Biochemist: What surface does this nanobody cover on the UPF0102 protein FMG_0533 from Bacillota? I number both chains sequentially, without an antibody scheme.

The target is: MKMEKNRGKFAEDYACEYLTEKGYEIIDRNYSERIGELDIVCTYENFLVIVEVKARVDDKFGAPSDFVTSGKQDRIRKTTEIYIDKHDLYDYQPRFDVIEIYLDNFKLNHYIDAF

The starting binder is: QVQLVETGGGLVQPGGSLRLSCTASGFTFSKFMMRWVRQAPGKGLEWLSGILPSSGETTYADSVKGRFTISRDNAKNTLYLQMNSLQPDDTAVYFCAAGDFYSPGNYSGGDPLEYWGQGTQVTVSS

Structural biologist: It covers a helical face near the target's N-terminus, where aromatic and charged side chains mingle, and a stretch of strand and loop near the C-terminus. Every structure and outcome here is computed, not measured.

Biochemist: The starting binder is our first reference. Is D100E, in CDR3, likely to harm binding?

Structural biologist: No, it is predicted to be neutral, so the reference stays. The acidic side chain grows longer, but neither design is placed reliably enough to read contacts.

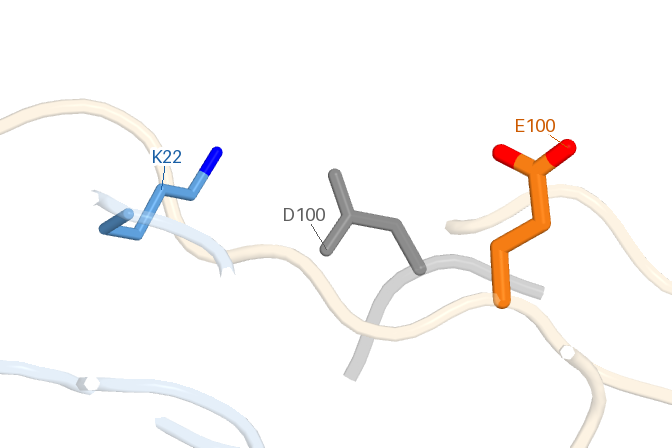
D100E is shown with target Lys22, with the old side chain gray, the new one orange and target residues blue. Here and below, any dashes link polar atoms that lie close in one sampled model; the description keeps to bonds found in a majority of the models.

Biochemist: Is P53V in CDR2, with Y102V in CDR3, an upgrade or a downgrade?

Structural biologist: A predicted downgrade, so neither is kept. Valines replace a rigid proline and an aromatic tyrosine, but without a trustworthy pose, contacts cannot explain the result.

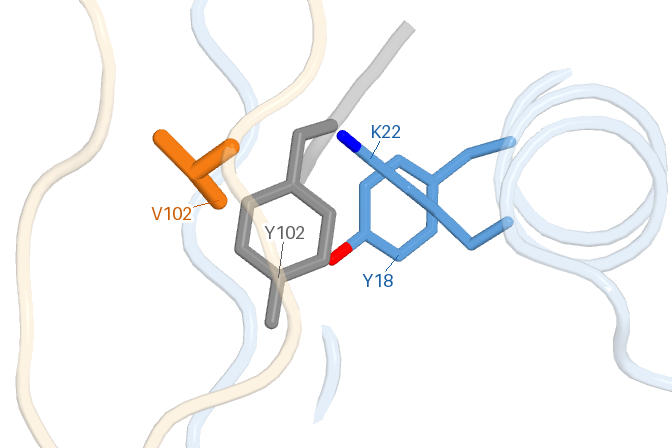
Y102V is shown with target Tyr18 and Lys22, the old binder overlaid on the new pose.

Biochemist: Does T59L, in CDR2, leave binding unchanged?

Structural biologist: No, predicted binding rises sharply, and this becomes the reference. The previously uncertain binder now has a defined pose, with its Leu59 against target Phe10, Leu103 and Phe106. Leucine probably fills that hydrophobic patch better than the shorter, polar threonine.

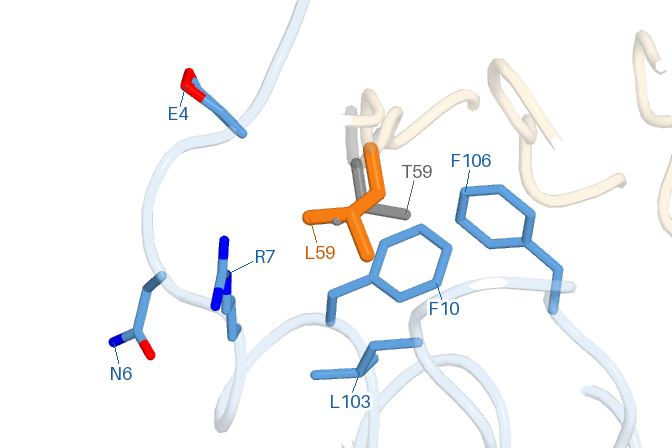
T59L is shown with target Glu4, Asn6, Arg7, Phe10, Leu103 and Phe106.

Biochemist: Is E57S in CDR2, with F101L in CDR3, expected to increase affinity?

Structural biologist: Yes, an increase is expected, and both enter the reference. Binder Glu57 forms a salt bridge with target Lys9 but lies near the like-charged Asp13. Serine gives up that bridge and hydrogen-bonds to Asp13, plausibly relieving repulsion. Binder Phe101 rests against target Tyr18, Leu108, Asn109 and His110, whereas leucine only grazes Tyr14 and Leu108. Binder Trp47 also gains contact with target Phe106, and binder Tyr102 with target Lys22. Neither change can take the credit alone.

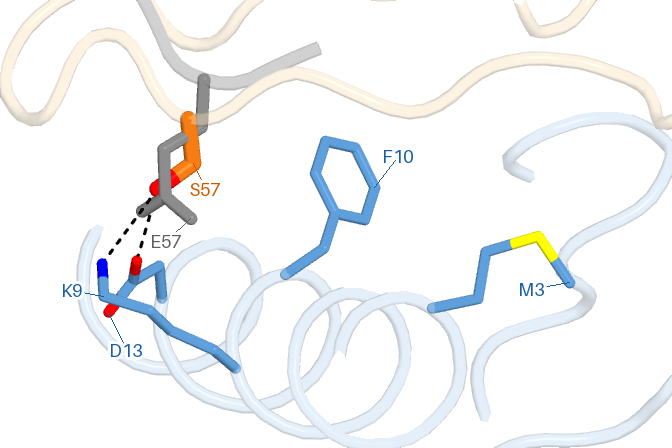
E57S is shown with target Met3, Lys9, Phe10 and Asp13.

Biochemist: Does M33P in CDR1, with L59T, cost us anything?

Structural biologist: Yes, predicted binding falls. Proline keeps methionine's contacts with target Tyr14 and Phe106. Threonine hydrogen-bonds to target Asn6 and still meets Phe10, but loses Arg7, Leu103 and Phe106. Poorer hydrophobic coverage is a likely cause, though proline may contribute.

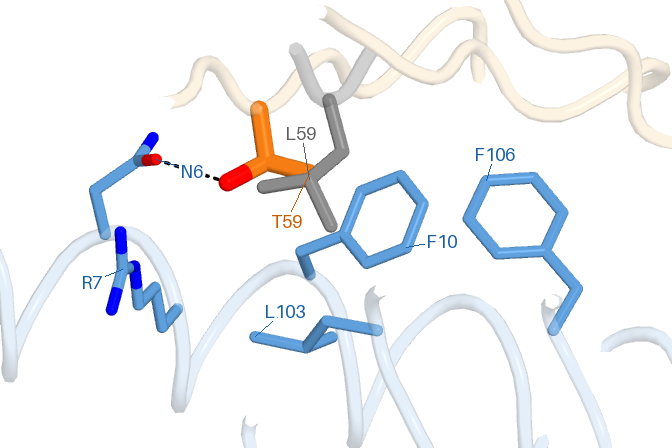
L59T is shown with target Asn6, Arg7, Phe10, Leu103 and Phe106.

Biochemist: Is D100S likely to be harmful?

Structural biologist: No, the prediction is neutral, and the binder keeps Asp100. Aspartate and serine both merely brush target Tyr14, suggesting that this charge matters little.

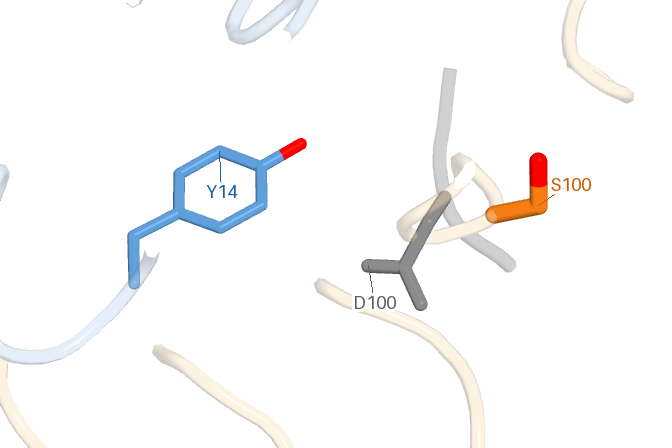
D100S is shown with target Tyr14.

Biochemist: Is the CDR2 pair S57I and T58I an upgrade or a downgrade?

Structural biologist: A large predicted downgrade. Binder Ile57 touches target Phe10 and Asp13 but cannot make serine's hydrogen bond, while binder position 58 skims target Asn6 and Phe10 either way. Covering a carboxylate with hydrocarbon is probably costly, although this round does not separate the changes.

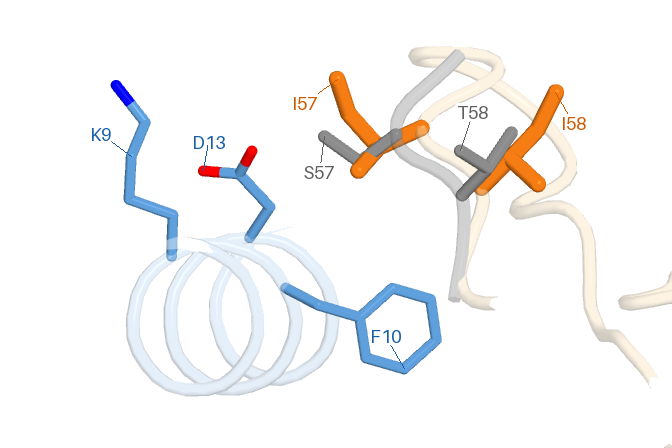
S57I and T58I are shown with target Lys9, Phe10 and Asp13.

Biochemist: Does P53Y leave binding unchanged?

Structural biologist: No, modelled binding goes down. Proline sits against target Glu17, whereas tyrosine hydrogen-bonds to target Glu21. The new bond may not repay the loss of proline's packing or its restraint on the loop.

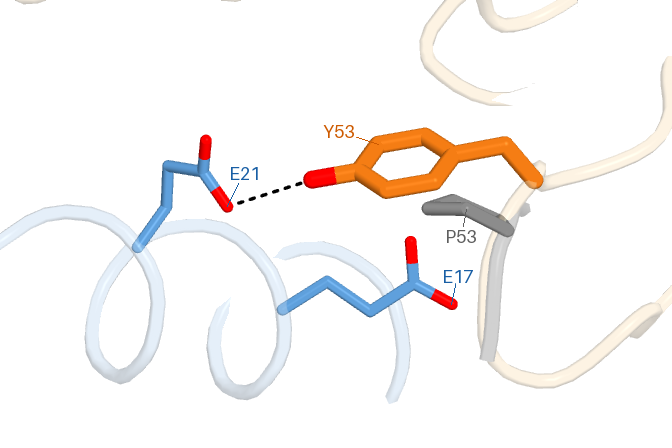
P53Y is shown with target Glu17 and Glu21.

Biochemist: Is L52V in CDR2, with D100E, expected to increase affinity?

Structural biologist: No, a decrease is expected. Binder Leu52 spans target Phe10, Asp13, Tyr14 and Glu17, and the shorter valine misses Asp13. Binder Glu100 loses even aspartate's faint touch on target Tyr14. I suspect valine's reduced reach, but it is not tested alone.

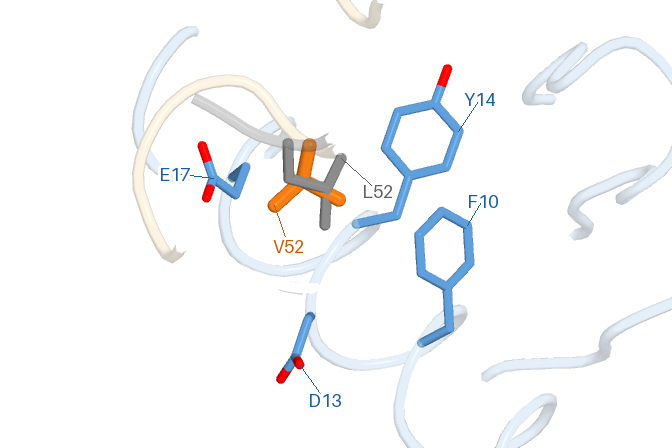
L52V is shown with target Phe10, Asp13, Tyr14 and Glu17.

Biochemist: Does Y102E cost us any binding?

Structural biologist: No, predicted binding holds, and the reference stays. Tyrosine lies against target Tyr18 and Lys22. With glutamate there is a backbone hydrogen bond to Lys22, but also a negative charge near target Glu21, so gains and losses may cancel.

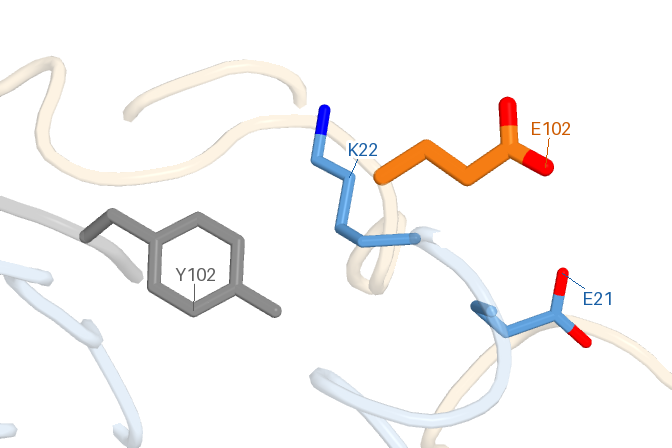
Y102E is shown with target Glu21 and Lys22, the old binder overlaid on the new pose.

Biochemist: Is L52H likely to harm binding?

Structural biologist: Yes, the predicted harm is large. Leucine's seat on the target helix gives way to a binder that cannot be placed reliably. A flat, polar histidine presumably fits poorly beside target Phe10 and Tyr14.

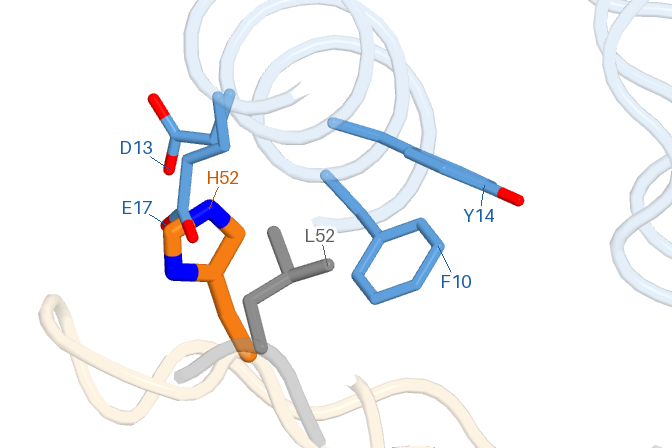
L52H is shown with target Phe10, Asp13, Tyr14 and Glu17, the variant overlaid on the earlier pose.

Biochemist: Is L101I an upgrade or a downgrade?

Structural biologist: A computed downgrade. Isoleucine meets target Tyr14 more firmly than leucine does, and binder Arg35 gains a hydrogen bond to the backbone of target Asp104. However, binder Tyr102 loses target Lys22, and binder Asn106 loses target Tyr111. Branching nearer the backbone may disturb the rest of CDR3.

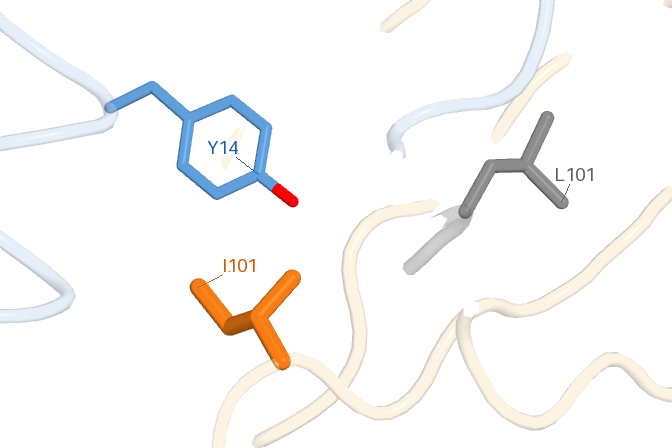
L101I is shown with target Tyr14, the old binder overlaid on the new pose.

Biochemist: Does N106A, in CDR3, leave binding unchanged?

Structural biologist: Yes, it is about the same in the prediction, so asparagine stays. Asparagine leans on target Tyr111 and alanine on target Asn109, apparently an even trade.

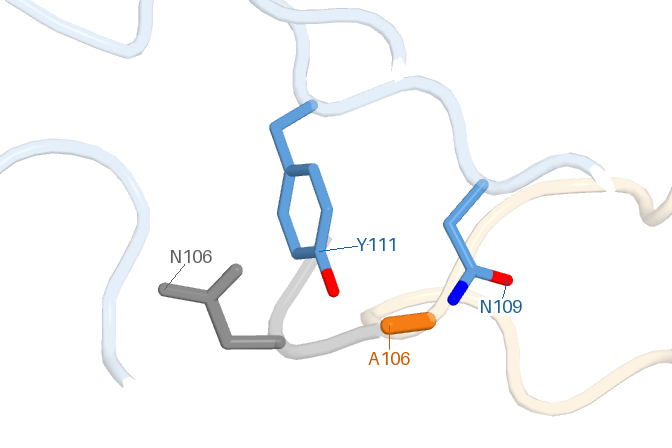
N106A is shown with target Asn109 and Tyr111, the old binder overlaid on the new pose.

Biochemist: Is L52F with Y102E expected to increase affinity?

Structural biologist: No, a large decrease is expected, and the pose becomes too uncertain to assign contacts. Y102E alone is neutral, which points to phenylalanine, probably too bulky for leucine's place on the helix.

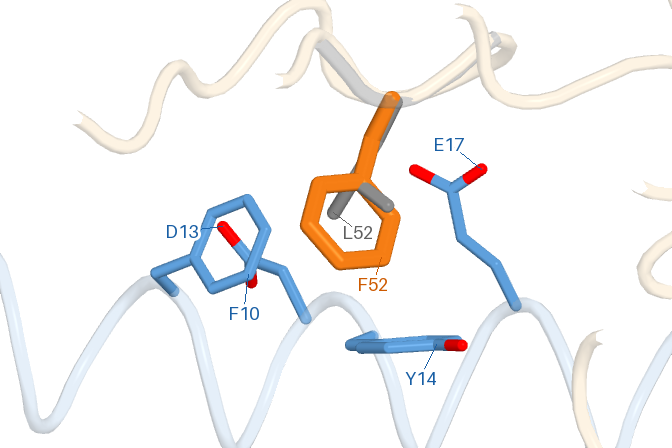
L52F is shown with target Phe10, Asp13, Tyr14 and Glu17, the variant overlaid on the earlier pose.

Biochemist: Does L52H, with S103H in CDR3, cost us anything?

Structural biologist: Yes, much of the predicted binding. In the reference, binder Ser103 and target Leu108 share a hydrogen bond between backbones; the variant has no dependable pose. L52H does similar damage alone, so this round says little about S103H.

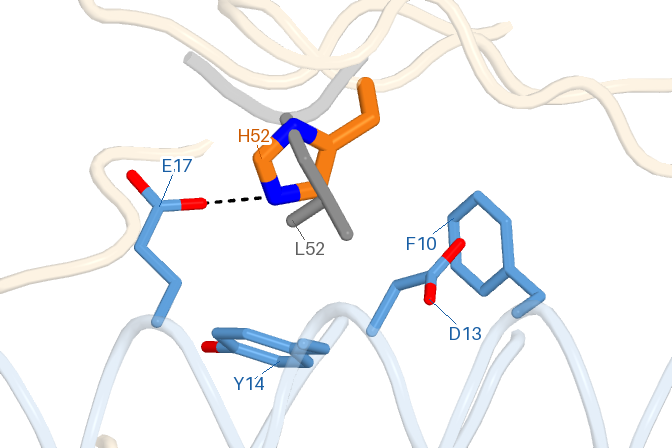
L52H is shown with target Phe10, Asp13, Tyr14 and Glu17.

Biochemist: Is Y102A likely to be harmful?

Structural biologist: No, it is predicted to help, and it joins the reference. Tyrosine's packing against target Tyr18 and Lys22 gives way to a backbone hydrogen bond with Lys22, and the pose shifts. Binder Ser55, Leu101 and Pro104 gain target Asp13, Glu21 and Tyr18 respectively, while binder Pro53 and Asn106 lose target Glu17 and Tyr111. Removing the ring without adding a charge may let the loops settle better.

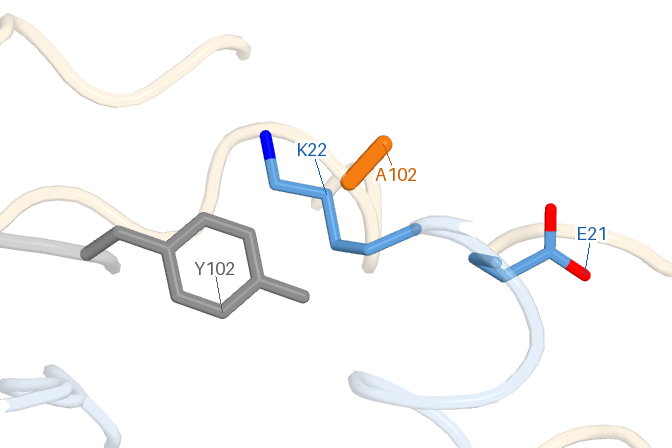
Y102A is shown with target Glu21 and Lys22, the old binder overlaid on the new pose.

Biochemist: Is R35N in CDR1, with L52F, an upgrade or a downgrade?

Structural biologist: A steep predicted downgrade. The binder adopts a different pose, and asparagine loses arginine's contact with target Phe106. Binder Phe52 keeps target Tyr14 and Glu17 but exchanges Phe10 and Asp13 for Tyr18 and Glu21. That again suggests a poorly fitting ring, though both changes may matter.

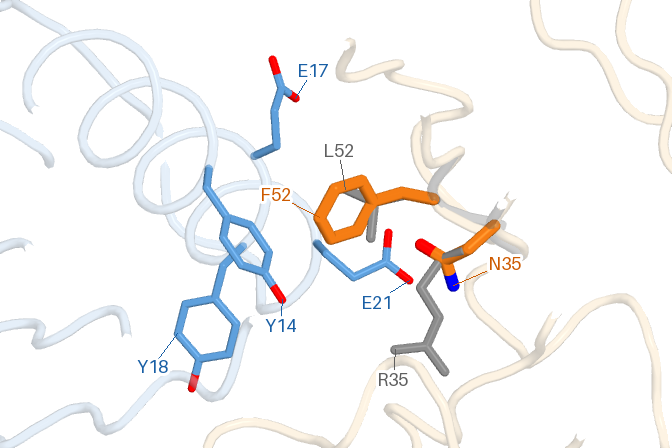
L52F and R35N are shown with target Tyr14, Glu17, Tyr18 and Glu21, the old binder overlaid on the new pose.

Biochemist: Does L52K with N106V leave binding unchanged?

Structural biologist: No, predicted binding drops sharply, and no reliable pose remains. Binder Asn106 only grazes target Leu108 and Asn109 in the reference, so lysine is the likelier cause. Despite the acids nearby, its charge probably suits leucine's partly aromatic seat badly.

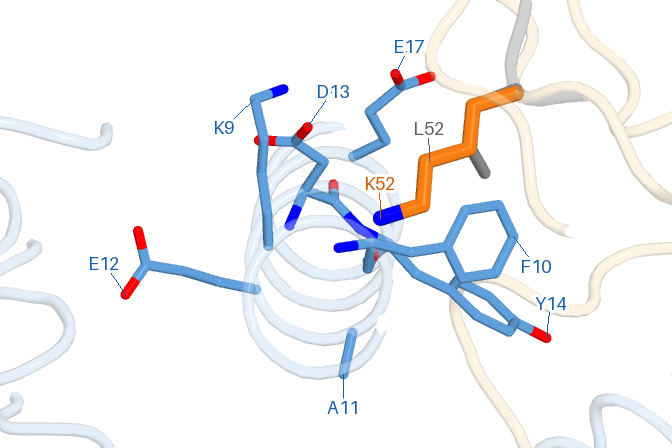
L52K is shown with target Lys9 through Tyr14 and Glu17, the variant overlaid on the earlier pose.

Biochemist: Which design ranks best overall?

Structural biologist: The one carrying E57S, T59L, F101L and Y102A. Its interface is confidently modelled, and its predicted binding is far better than the starting binder's.

Its sequence is: QVQLVETGGGLVQPGGSLRLSCTASGFTFSKFMMRWVRQAPGKGLEWLSGILPSSGSTLYADSVKGRFTISRDNAKNTLYLQMNSLQPDDTAVYFCAAGDLASPGNYSGGDPLEYWGQGTQVTVSS

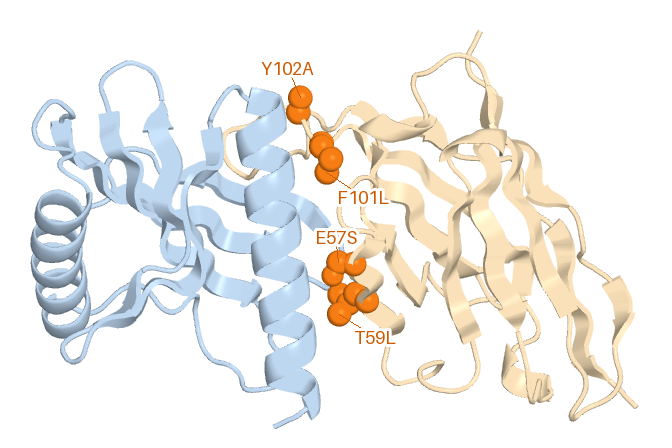
The final complex is shown with the target pale blue, the binder pale orange and side chains that differ from the start as orange spheres.

Biochemist: What does this target want from a binder?

Structural biologist: The predictions favor two leucines in CDR2: Leu52 against target Phe10, Asp13, Tyr14 and Glu17, and Leu59 against target Phe10, Leu103 and Phe106. Binder Met33, Arg35 and Trp47 also surround target Phe106. Small hydroxyl side chains suit the helix's acids, with binder Ser57 bonding to target Asp13 and binder Ser55 to target Glu17. Binder Lys31 and Asp62 add salt bridges to target Glu21 and Arg7.

In CDR3, they favor leucine over isoleucine at 101 and a small, uncharged alanine at 102, while binder positions 100 and 106 look more tolerant. They argue against tyrosine at binder position 53, isoleucines at 57 and 58 together, and threonine at 59. Most consistently, they disfavor designs that replace Leu52 with a shorter, aromatic or charged residue.